# Shaping a nanobody interface against a DUF2283 protein

The target was a DUF2283 domain-containing protein from Bacillota, and the sequence used may represent a single domain of it. Its binding site consisted mostly of strands and loops, with a little helix, and combined hydrophobic side chains with several glutamates.

Target sequence: MKFRYDPDADALYIRFNESSICETEEISQGVLLDIDEEGKLVGLEILNASKKLGKPPLTVEVELSKAATI

Starting nanobody sequence: EVQLVESGGGVVQPGRSLRLSCAASGFTISDYYMHWVRQAPGKGLEWIGNIGIKGSTYYNPSLKSLVTISRDDSTNTLYLQMNSLRAEDTAIYYCARFVVIVSPGKITLYYDSWGKGTLVTVSS

Co-folded model of the target and the binder:
């Protein structure tokens, strides 16, 4: 996982793997999801990052477990 | 309140087709990545595919030839078309909403809402 902050744009880029980006979609205001051709998550782009995230440290959590009632 | 309700499951013969529905309320499904996931008896979760905000669909490569995901924005409903069903496709099928939460010091990526699931049994 690689992080890059662009202070001129106030943008944080998070790259989860080295796959090529096929599509980028804004999933909420200033949060962009980067997807490869198989729909796998490649990266995340956070605009206005200093206001949204504040100062370091930063925690990134990925939690895809099911919470289901049967 | 965000709710997802799957329907359309049941007992079906091998080789047949089945379309599952996922009715969403409390949010607009075209604003989110929506996913289909299944769980076979005694197995873990298996990702089937998703549909993005612009309507692009992506599939688990092992299932790509057998499934089609679509949505109807006018009824706020997600669909899963399954073809050439086999006994190994017996599972509980769930729809799920994917979110990214950004807050001070934290970014979280997860499924924040799931349906109760609909059971598909492929049996002769």
């Amino acid at each position: 996982m690689k992080f890059r902050y662009d202070p001129d744009a106030d943008a944080l880029y998070i790259r989860f793997n080295e796959s090529s980006i096929c599509e980028t979609e804004e999933i909420s205001q200033g949060v962009l999801l980067d997807i490869d051709e198989e729909g796998k998550l490649v990266g995340l782009e956070i605009l206005n990052a200093s206001k949204k995230l504040g100062k370091p440290p930063l925690t990134v959590e990925v939690e895809l477990s099911k919470a289901a009632t049967i | 309140e965000v709710q997802l309700v799957e329907s359309g499951g049941g007992v079906v013969q091998p080789g047949r087709s089945l379309r599952l529905s996922c009715a969403a309320s409390g949010f607009t499904i075209s604003d989110y990545y929506m996913h289909w996931v299944r769980q076979a008896p005694g197995k873990g979760l298996e990702w089937i595919g998703n549909i993005g905000i612009k309507g692009s669909t992506y599939y688990n490569p092992s299932l790509k030839s057998l499934v089609t995901i679509s949505r109807d924005d006018s009824t706020n409903t997600l669909y899963l078309q399954m073809n050439s069903l086999r006994a190994e496709d017996t599972a509980i099928y769930y729809c799920a909403r994917f979110v990214v939460i950004v807050s001070p010091g934290k970014i979280t990526l997860y499924y924040d809402s799931w349906g109760k699931g609909t059971l598909v049994t492929v049996s002769s």

Residues are numbered sequentially along each chain, without an antibody numbering scheme. All structures and binding effects were predicted by computation, and none was measured in an experiment.

In the starting model, the binder's CDR1 and CDR2 loops met the target around Glu23, Glu25 and Ile27, while CDR3 paired its backbone with the target segment from Thr59 to Glu63. Each trial made one replacement in the working design, meaning the best design up to that point, and was judged against it.

## The CDR loops around the target's strands

Trial 1 introduced p.Ile53His in CDR2, and the variant was predicted to bind worse. Ile53 had rested against target Ile27 and formed a backbone hydrogen bond to target Glu25. Histidine is more polar and probably suited the aliphatic neighbour less well, although the variant could not be placed reliably enough to confirm this. Isoleucine stayed.

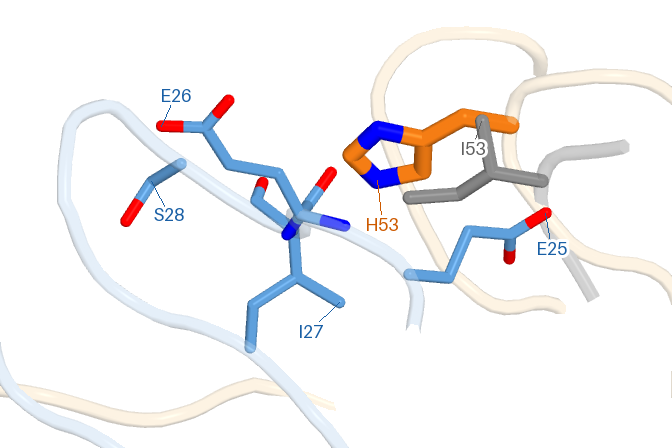
The p.Ile53His replacement near target Glu25 and Ile27, with the old side chain in gray, the new one in orange and target residues in blue. Dashes in these pictures mark polar contacts in a single prediction; a bond that most other predictions lack is treated as absent in the text.

In trial 2, p.Tyr58Met, also in CDR2, was predicted to diminish binding greatly. The tyrosine had hydrogen-bonded to target Glu23 and lain against Ile35 and the loop from Glu37 to Gly39. Methionine offers neither a hydroxyl nor a flat ring. No dependable arrangement emerged for the variant, so either loss may have mattered, and Tyr58 was retained.

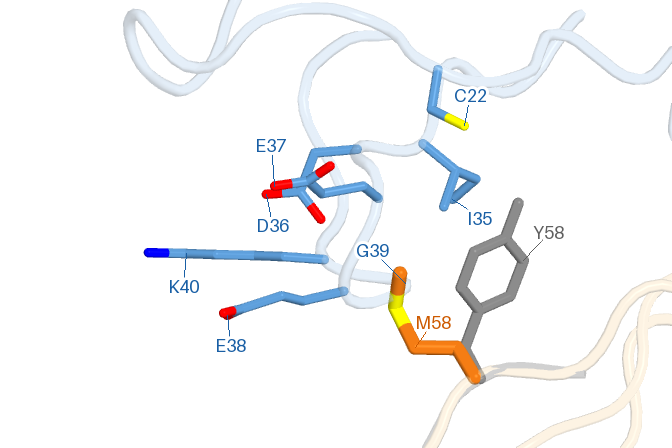
The p.Tyr58Met variant laid onto the earlier design's pose, beside target Ile35, Glu37, Glu38 and Gly39.

Trial 3 placed p.Val102Trp in CDR3, giving what was expected to be a far weaker binder. Valine had fitted among target Val31, Ile46, Lys52 and Leu53. The much larger indole was plausibly too bulky for that space, though its contacts could not be established. The replacement was dropped.

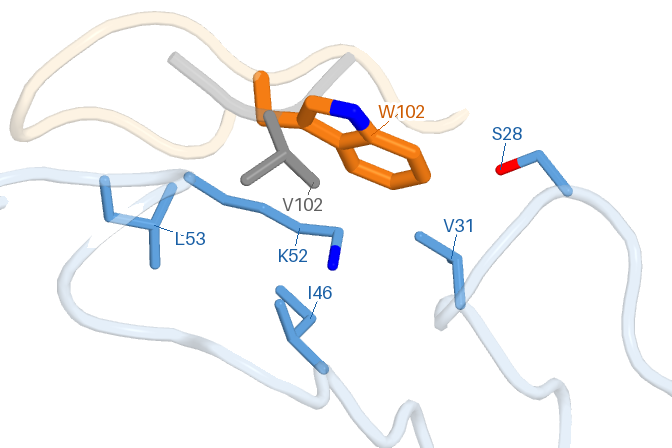
The p.Val102Trp replacement among target Val31, Ile46, Lys52 and Leu53.

With p.Tyr33Leu in CDR1, the nanobody of trial 4 was predicted to bind much more weakly. Tyr33 had spanned target Glu25, Ile27, Leu33 and Ile35 while hydrogen-bonding to Glu25. The variant's binding geometry was uncertain, but a shorter, branched side chain probably could not cover the same surface as an aromatic ring. Tyrosine remained.

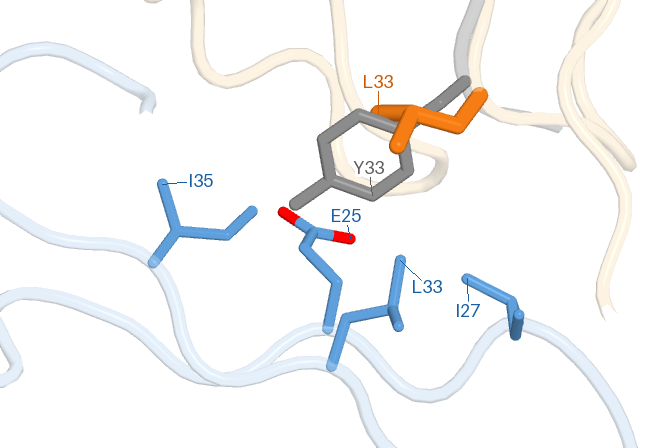
The p.Tyr33Leu replacement with target Glu25, Ile27, Leu33 and Ile35.

## The CDR3 turn and the CDR2 flank

Trial 5 tested p.Pro104Met at the turn of CDR3, and predicted binding was about the same. Proline had only grazed target Lys52 and Leu53, whereas methionine settled against Leu53. Nearby, binder Gly105 switched a backbone hydrogen bond from target Thr59 to Glu61, binder Lys106 moved its salt bridge from Glu61 to Glu63, and binder Ile107 traded Leu58 for Ile46. These exchanges apparently balanced out, and the working design kept proline.

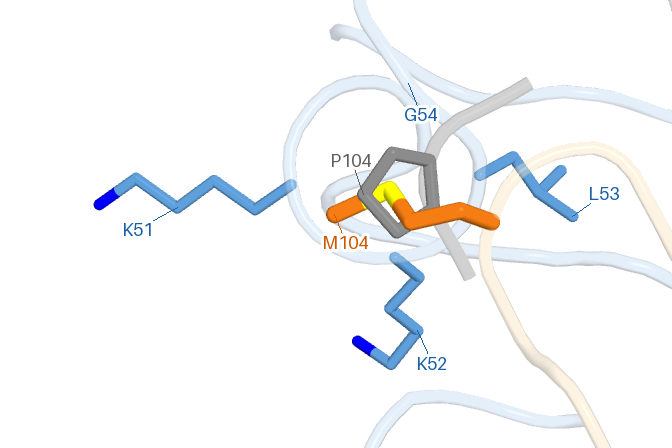
The p.Pro104Met replacement beside target Lys52 and Leu53.

In trial 6, p.Val102Pro left predicted binding essentially unchanged. Proline still touched target Val31 and Lys52 but no longer reached Ile46 or Leu53. Binder Ile107 picked up target Ile46 and binder Tyr111 met target Ala68, while binder Lys106 lost its salt bridge to Glu61. Set beside the tryptophan result, this suggested that compact size mattered more here than the exact contacts. Valine was kept.

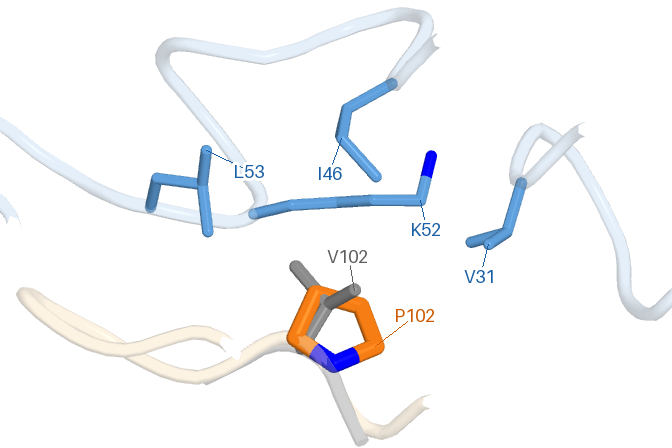
The p.Val102Pro replacement among target Val31, Ile46, Lys52 and Leu53.

Trial 7 made p.Ile53Val in CDR2, which was predicted to diminish binding. Valine preserves the branching and hydrophobicity of isoleucine but is one carbon smaller, so it may have fallen short of target Ile27. The modelled complex was too uncertain to show whether it did, and the replacement was not adopted.

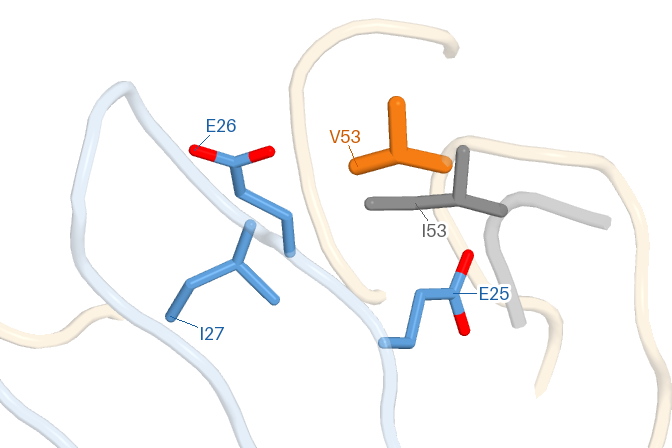
The p.Ile53Val replacement near target Glu25, Glu26 and Ile27.

## The CDR3 strand and its adjoining turn

Trial 8 introduced p.Ile107Arg, and the variant was predicted to bind far worse. Ile107 had made backbone hydrogen bonds with target Thr59 and Glu61 while its side chain nestled against Leu53, Leu58 and Val60. No trustworthy placement was found with arginine. Burying a charge among hydrocarbon side chains is costly, which probably contributed. Isoleucine was retained.

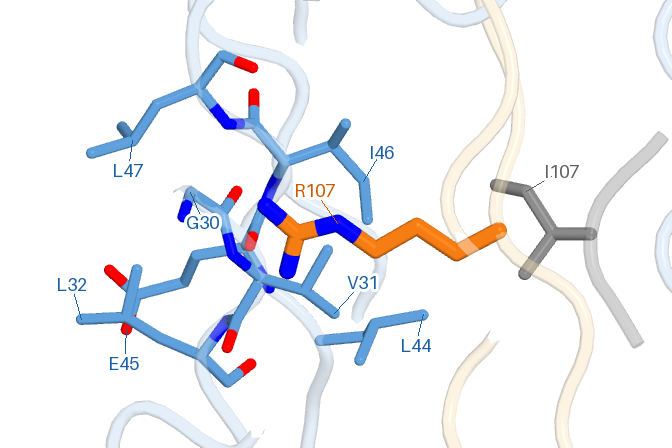
The p.Ile107Arg variant laid onto the earlier design's pose, with target Val31, Leu44 and Ile46.

In trial 9, p.Leu109Ile was predicted to boost binding. Leucine had contributed backbone hydrogen bonds with target Glu61 and Glu63. Isoleucine preserved them and added side-chain contact with Phe16, Leu41 and Val62; elsewhere, binder Ile53 came against target Glu25.

Because leucine and isoleucine are isomers, the gain pointed to shape. Branching at the beta carbon favors an extended strand, and it may also have directed the side chain into the hydrophobic patch. This variant became the working design.

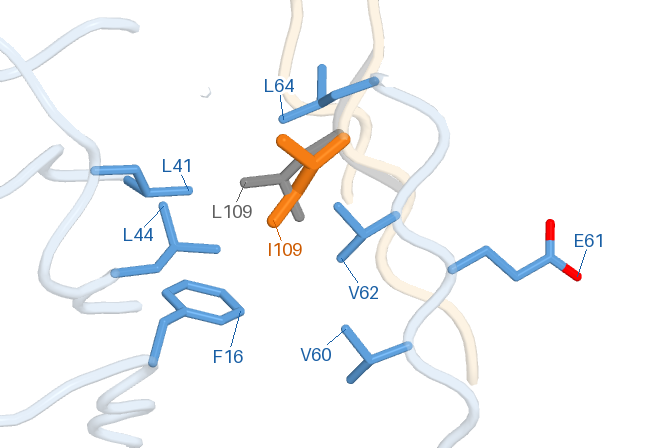
The p.Leu109Ile replacement with target Phe16, Leu41, Glu61 and Val62.

Trial 10, p.Lys106Val, made no appreciable difference to predicted binding. Lysine had leaned on target Glu61 and formed a salt bridge with it, whereas valine merely brushed Leu53, Leu58, Thr59 and Glu61. Binder Thr108 gained contact with that glutamate. The salt bridge therefore seemed dispensable, as surface ion pairs often are when water competes for both charges. Lysine nevertheless stayed.

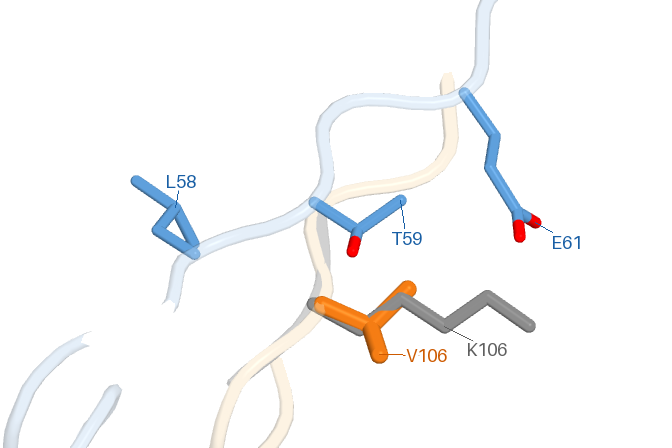
The p.Lys106Val replacement beside target Leu58, Thr59 and Glu61.

The p.Ile109Tyr variant of trial 11 was expected to be a much weaker binder. Isoleucine had fitted against target Phe16, Leu41 and Val62, but the tyrosine variant yielded no reliable complex. A long, rigid ring with a polar tip may have crowded this patch and disturbed the adjacent backbone pairing, which both aliphatic isomers had allowed. Ile109 was carried forward.

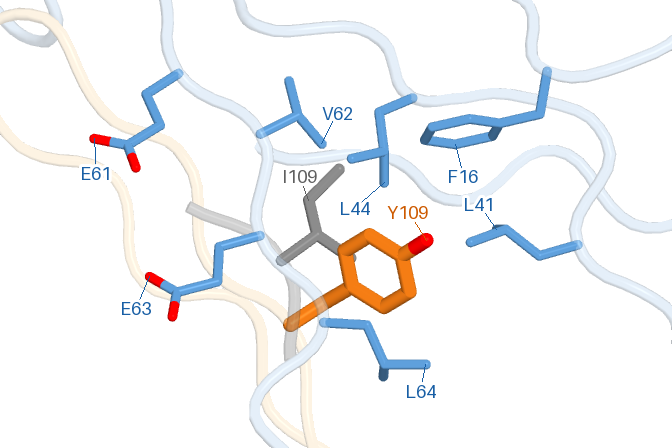
The p.Ile109Tyr replacement with target Phe16, Leu41, Val62 and Leu64.

Trial 12 tested p.Ile107Trp, which was predicted to diminish binding sharply. The isoleucine had occupied the space by target Leu53, Leu58 and Val60, and where tryptophan would sit remained unresolved. Since tryptophan is uncharged and largely hydrophobic, the result suggested that this position also imposed limits on size or shape. The working design was unchanged.

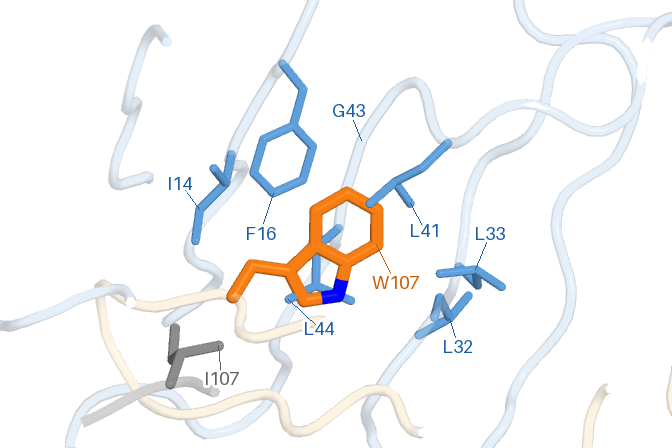
The p.Ile107Trp variant laid onto the earlier design's pose, with target Phe16, Leu33, Leu41 and Leu44.

In trial 13, the nanobody carrying p.Pro104Arg was predicted to bind more weakly. Like proline, arginine only skimmed target Lys52 and Leu53, and it also brushed Gly54. Binder Gly105 exchanged its backbone bond to Thr59 for one to Glu61, and binder Lys106 gained packing and a salt bridge with Glu63. Farther away, binder Leu45 and Phe98 lost contact with target Lys66 and Leu64, respectively.

Methionine had caused the same Gly105 shift without a penalty. The lost packing, or a positive charge close to target Lys52, was thus a likelier explanation. Proline remained.

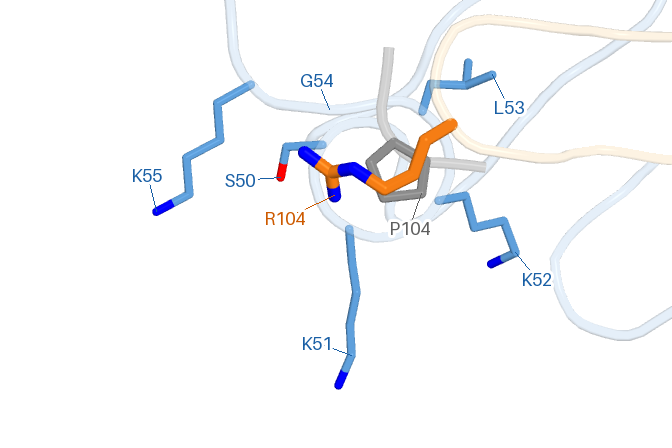
The p.Pro104Arg replacement near target Lys52, Leu53 and Gly54.

Trial 14 introduced p.Ile107Gln, and this variant was predicted to bind far more weakly. Glutamine is neutral and closer to isoleucine in size, but its amide would probably find few hydrogen-bond partners among target Leu53, Leu58 and Val60. Its contacts could not be modelled with confidence. Together, the charged, bulky and polar replacements implied a need for a moderately sized aliphatic residue, and Ile107 stayed.

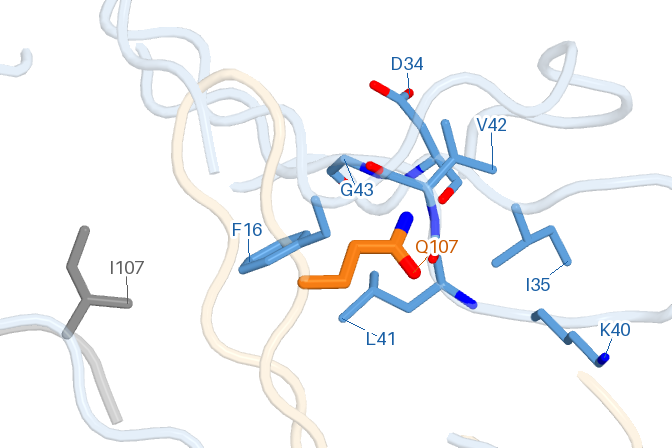
The p.Ile107Gln variant laid onto the earlier design's pose, with target Phe16, Ile35 and Leu41.

## CDR1 and CDR2 at the acidic edge

In trial 15, p.Gly52Leu in CDR2 gave a nanobody predicted to bind more tightly. Glycine, lacking a side chain, had scarcely reached target Glu25. Leucine extended to Glu23 and Ile35. In addition, binder Lys54 gained packing and a salt bridge with target Glu23, and binder Tyr58 reached target Cys22.

Leucine appeared to fill unused space, where it could meet both an isoleucine and the nonpolar stem of a glutamate. The neighbouring gains may have helped too. It joined Ile109 in the working design.

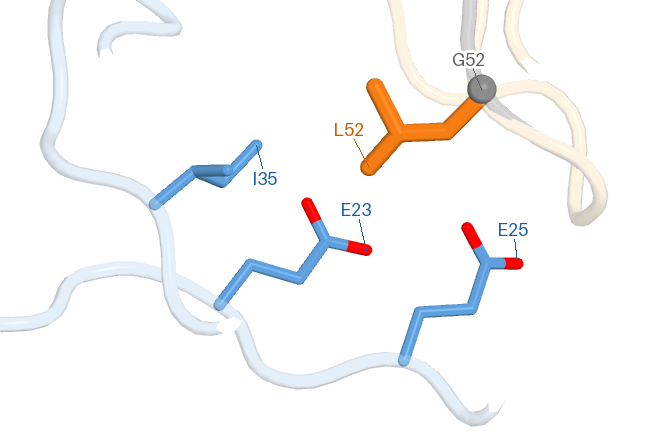
The p.Gly52Leu replacement with target Glu23, Glu25 and Ile35.

Trial 16 repeated p.Ile53Val on this new background, and the variant was predicted to bind worse. Valine kept both the backbone hydrogen bond and the packing with target Glu25, but lost Ile27. This supported the earlier inference that position 53 needed enough hydrophobic reach to meet that residue. Isoleucine was retained.

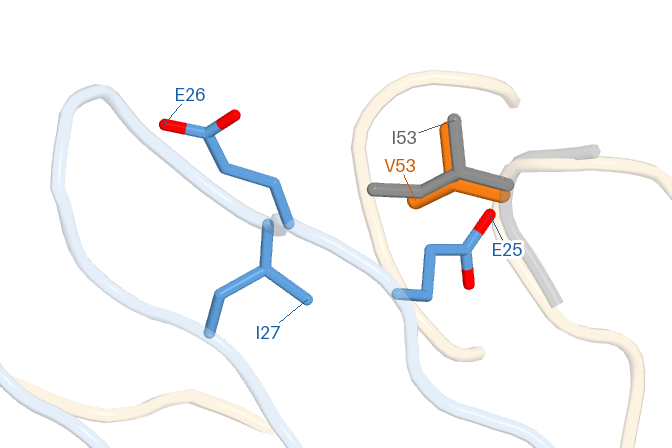
The p.Ile53Val replacement beside target Glu25, Glu26 and Ile27.

Trial 17 made p.Tyr33Phe in CDR1, and the variant was predicted to bind about equally well. Phenylalanine gave up the hydrogen bond to target Glu25 but still lay against Glu25, Ile27 and Leu33. It also touched Ile35, which tyrosine no longer reached in the working design. Binder Leu52 gained packing with target Glu25 as binder Ile53 lost it, and binder Lys54 ceased to pack against Glu23.

Compared with the large predicted loss for leucine at position 33, this suggested that the ring mattered more than the hydroxyl. The working design kept tyrosine.

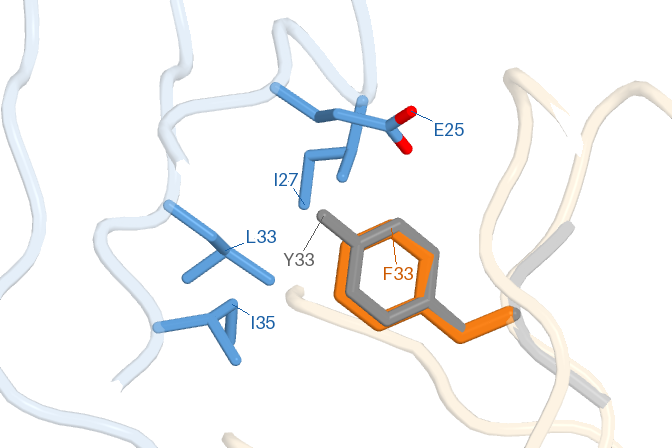
The p.Tyr33Phe replacement with target Glu25, Ile27, Leu33 and Ile35.

## The interface as a whole

The best design overall was p.Gly52Leu + p.Leu109Ile. It was predicted to bind far better than the starting nanobody, with moderate confidence in the modelled interface.

Final nanobody sequence: EVQLVESGGGVVQPGRSLRLSCAASGFTISDYYMHWVRQAPGKGLEWIGNILIKGSTYYNPSLKSLVTISRDDSTNTLYLQMNSLRAEDTAIYYCARFVVIVSPGKITIYYDSWGKGTLVTVSS

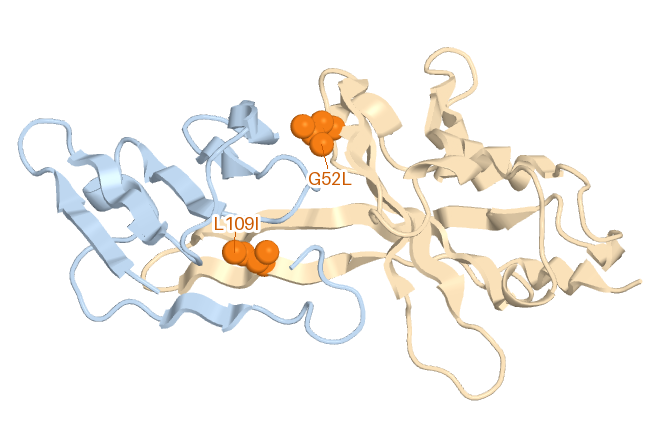
The whole final complex, with the target in pale blue, the binder in pale orange and the side chains of p.Gly52Leu + p.Leu109Ile as orange spheres.

The predictions favored a CDR3 that paired its backbone with target Thr59, Glu61 and Glu63 and presented aliphatic side chains to the adjoining hydrophobic surface. Isoleucine was the best residue tried at binder positions 107 and 109, and a compact valine or proline suited position 102. Large aromatics at these positions, and charged or polar residues at 107, were the choices to avoid.

Around target Glu23, Glu25, Ile27 and Ile35, the predictions favored a binder with an aromatic ring at 33, leucine at 52, isoleucine at 53 and tyrosine at 58. They disfavored removing either ring or putting a shorter or more polar residue at 53. The binder's Tyr33 hydroxyl and Lys106 salt bridge appeared optional, and position 104 accepted methionine, although arginine there was predicted to diminish binding. Despite the site's many glutamates, the predicted gains came from hydrophobic side chains shaped to fit the available space.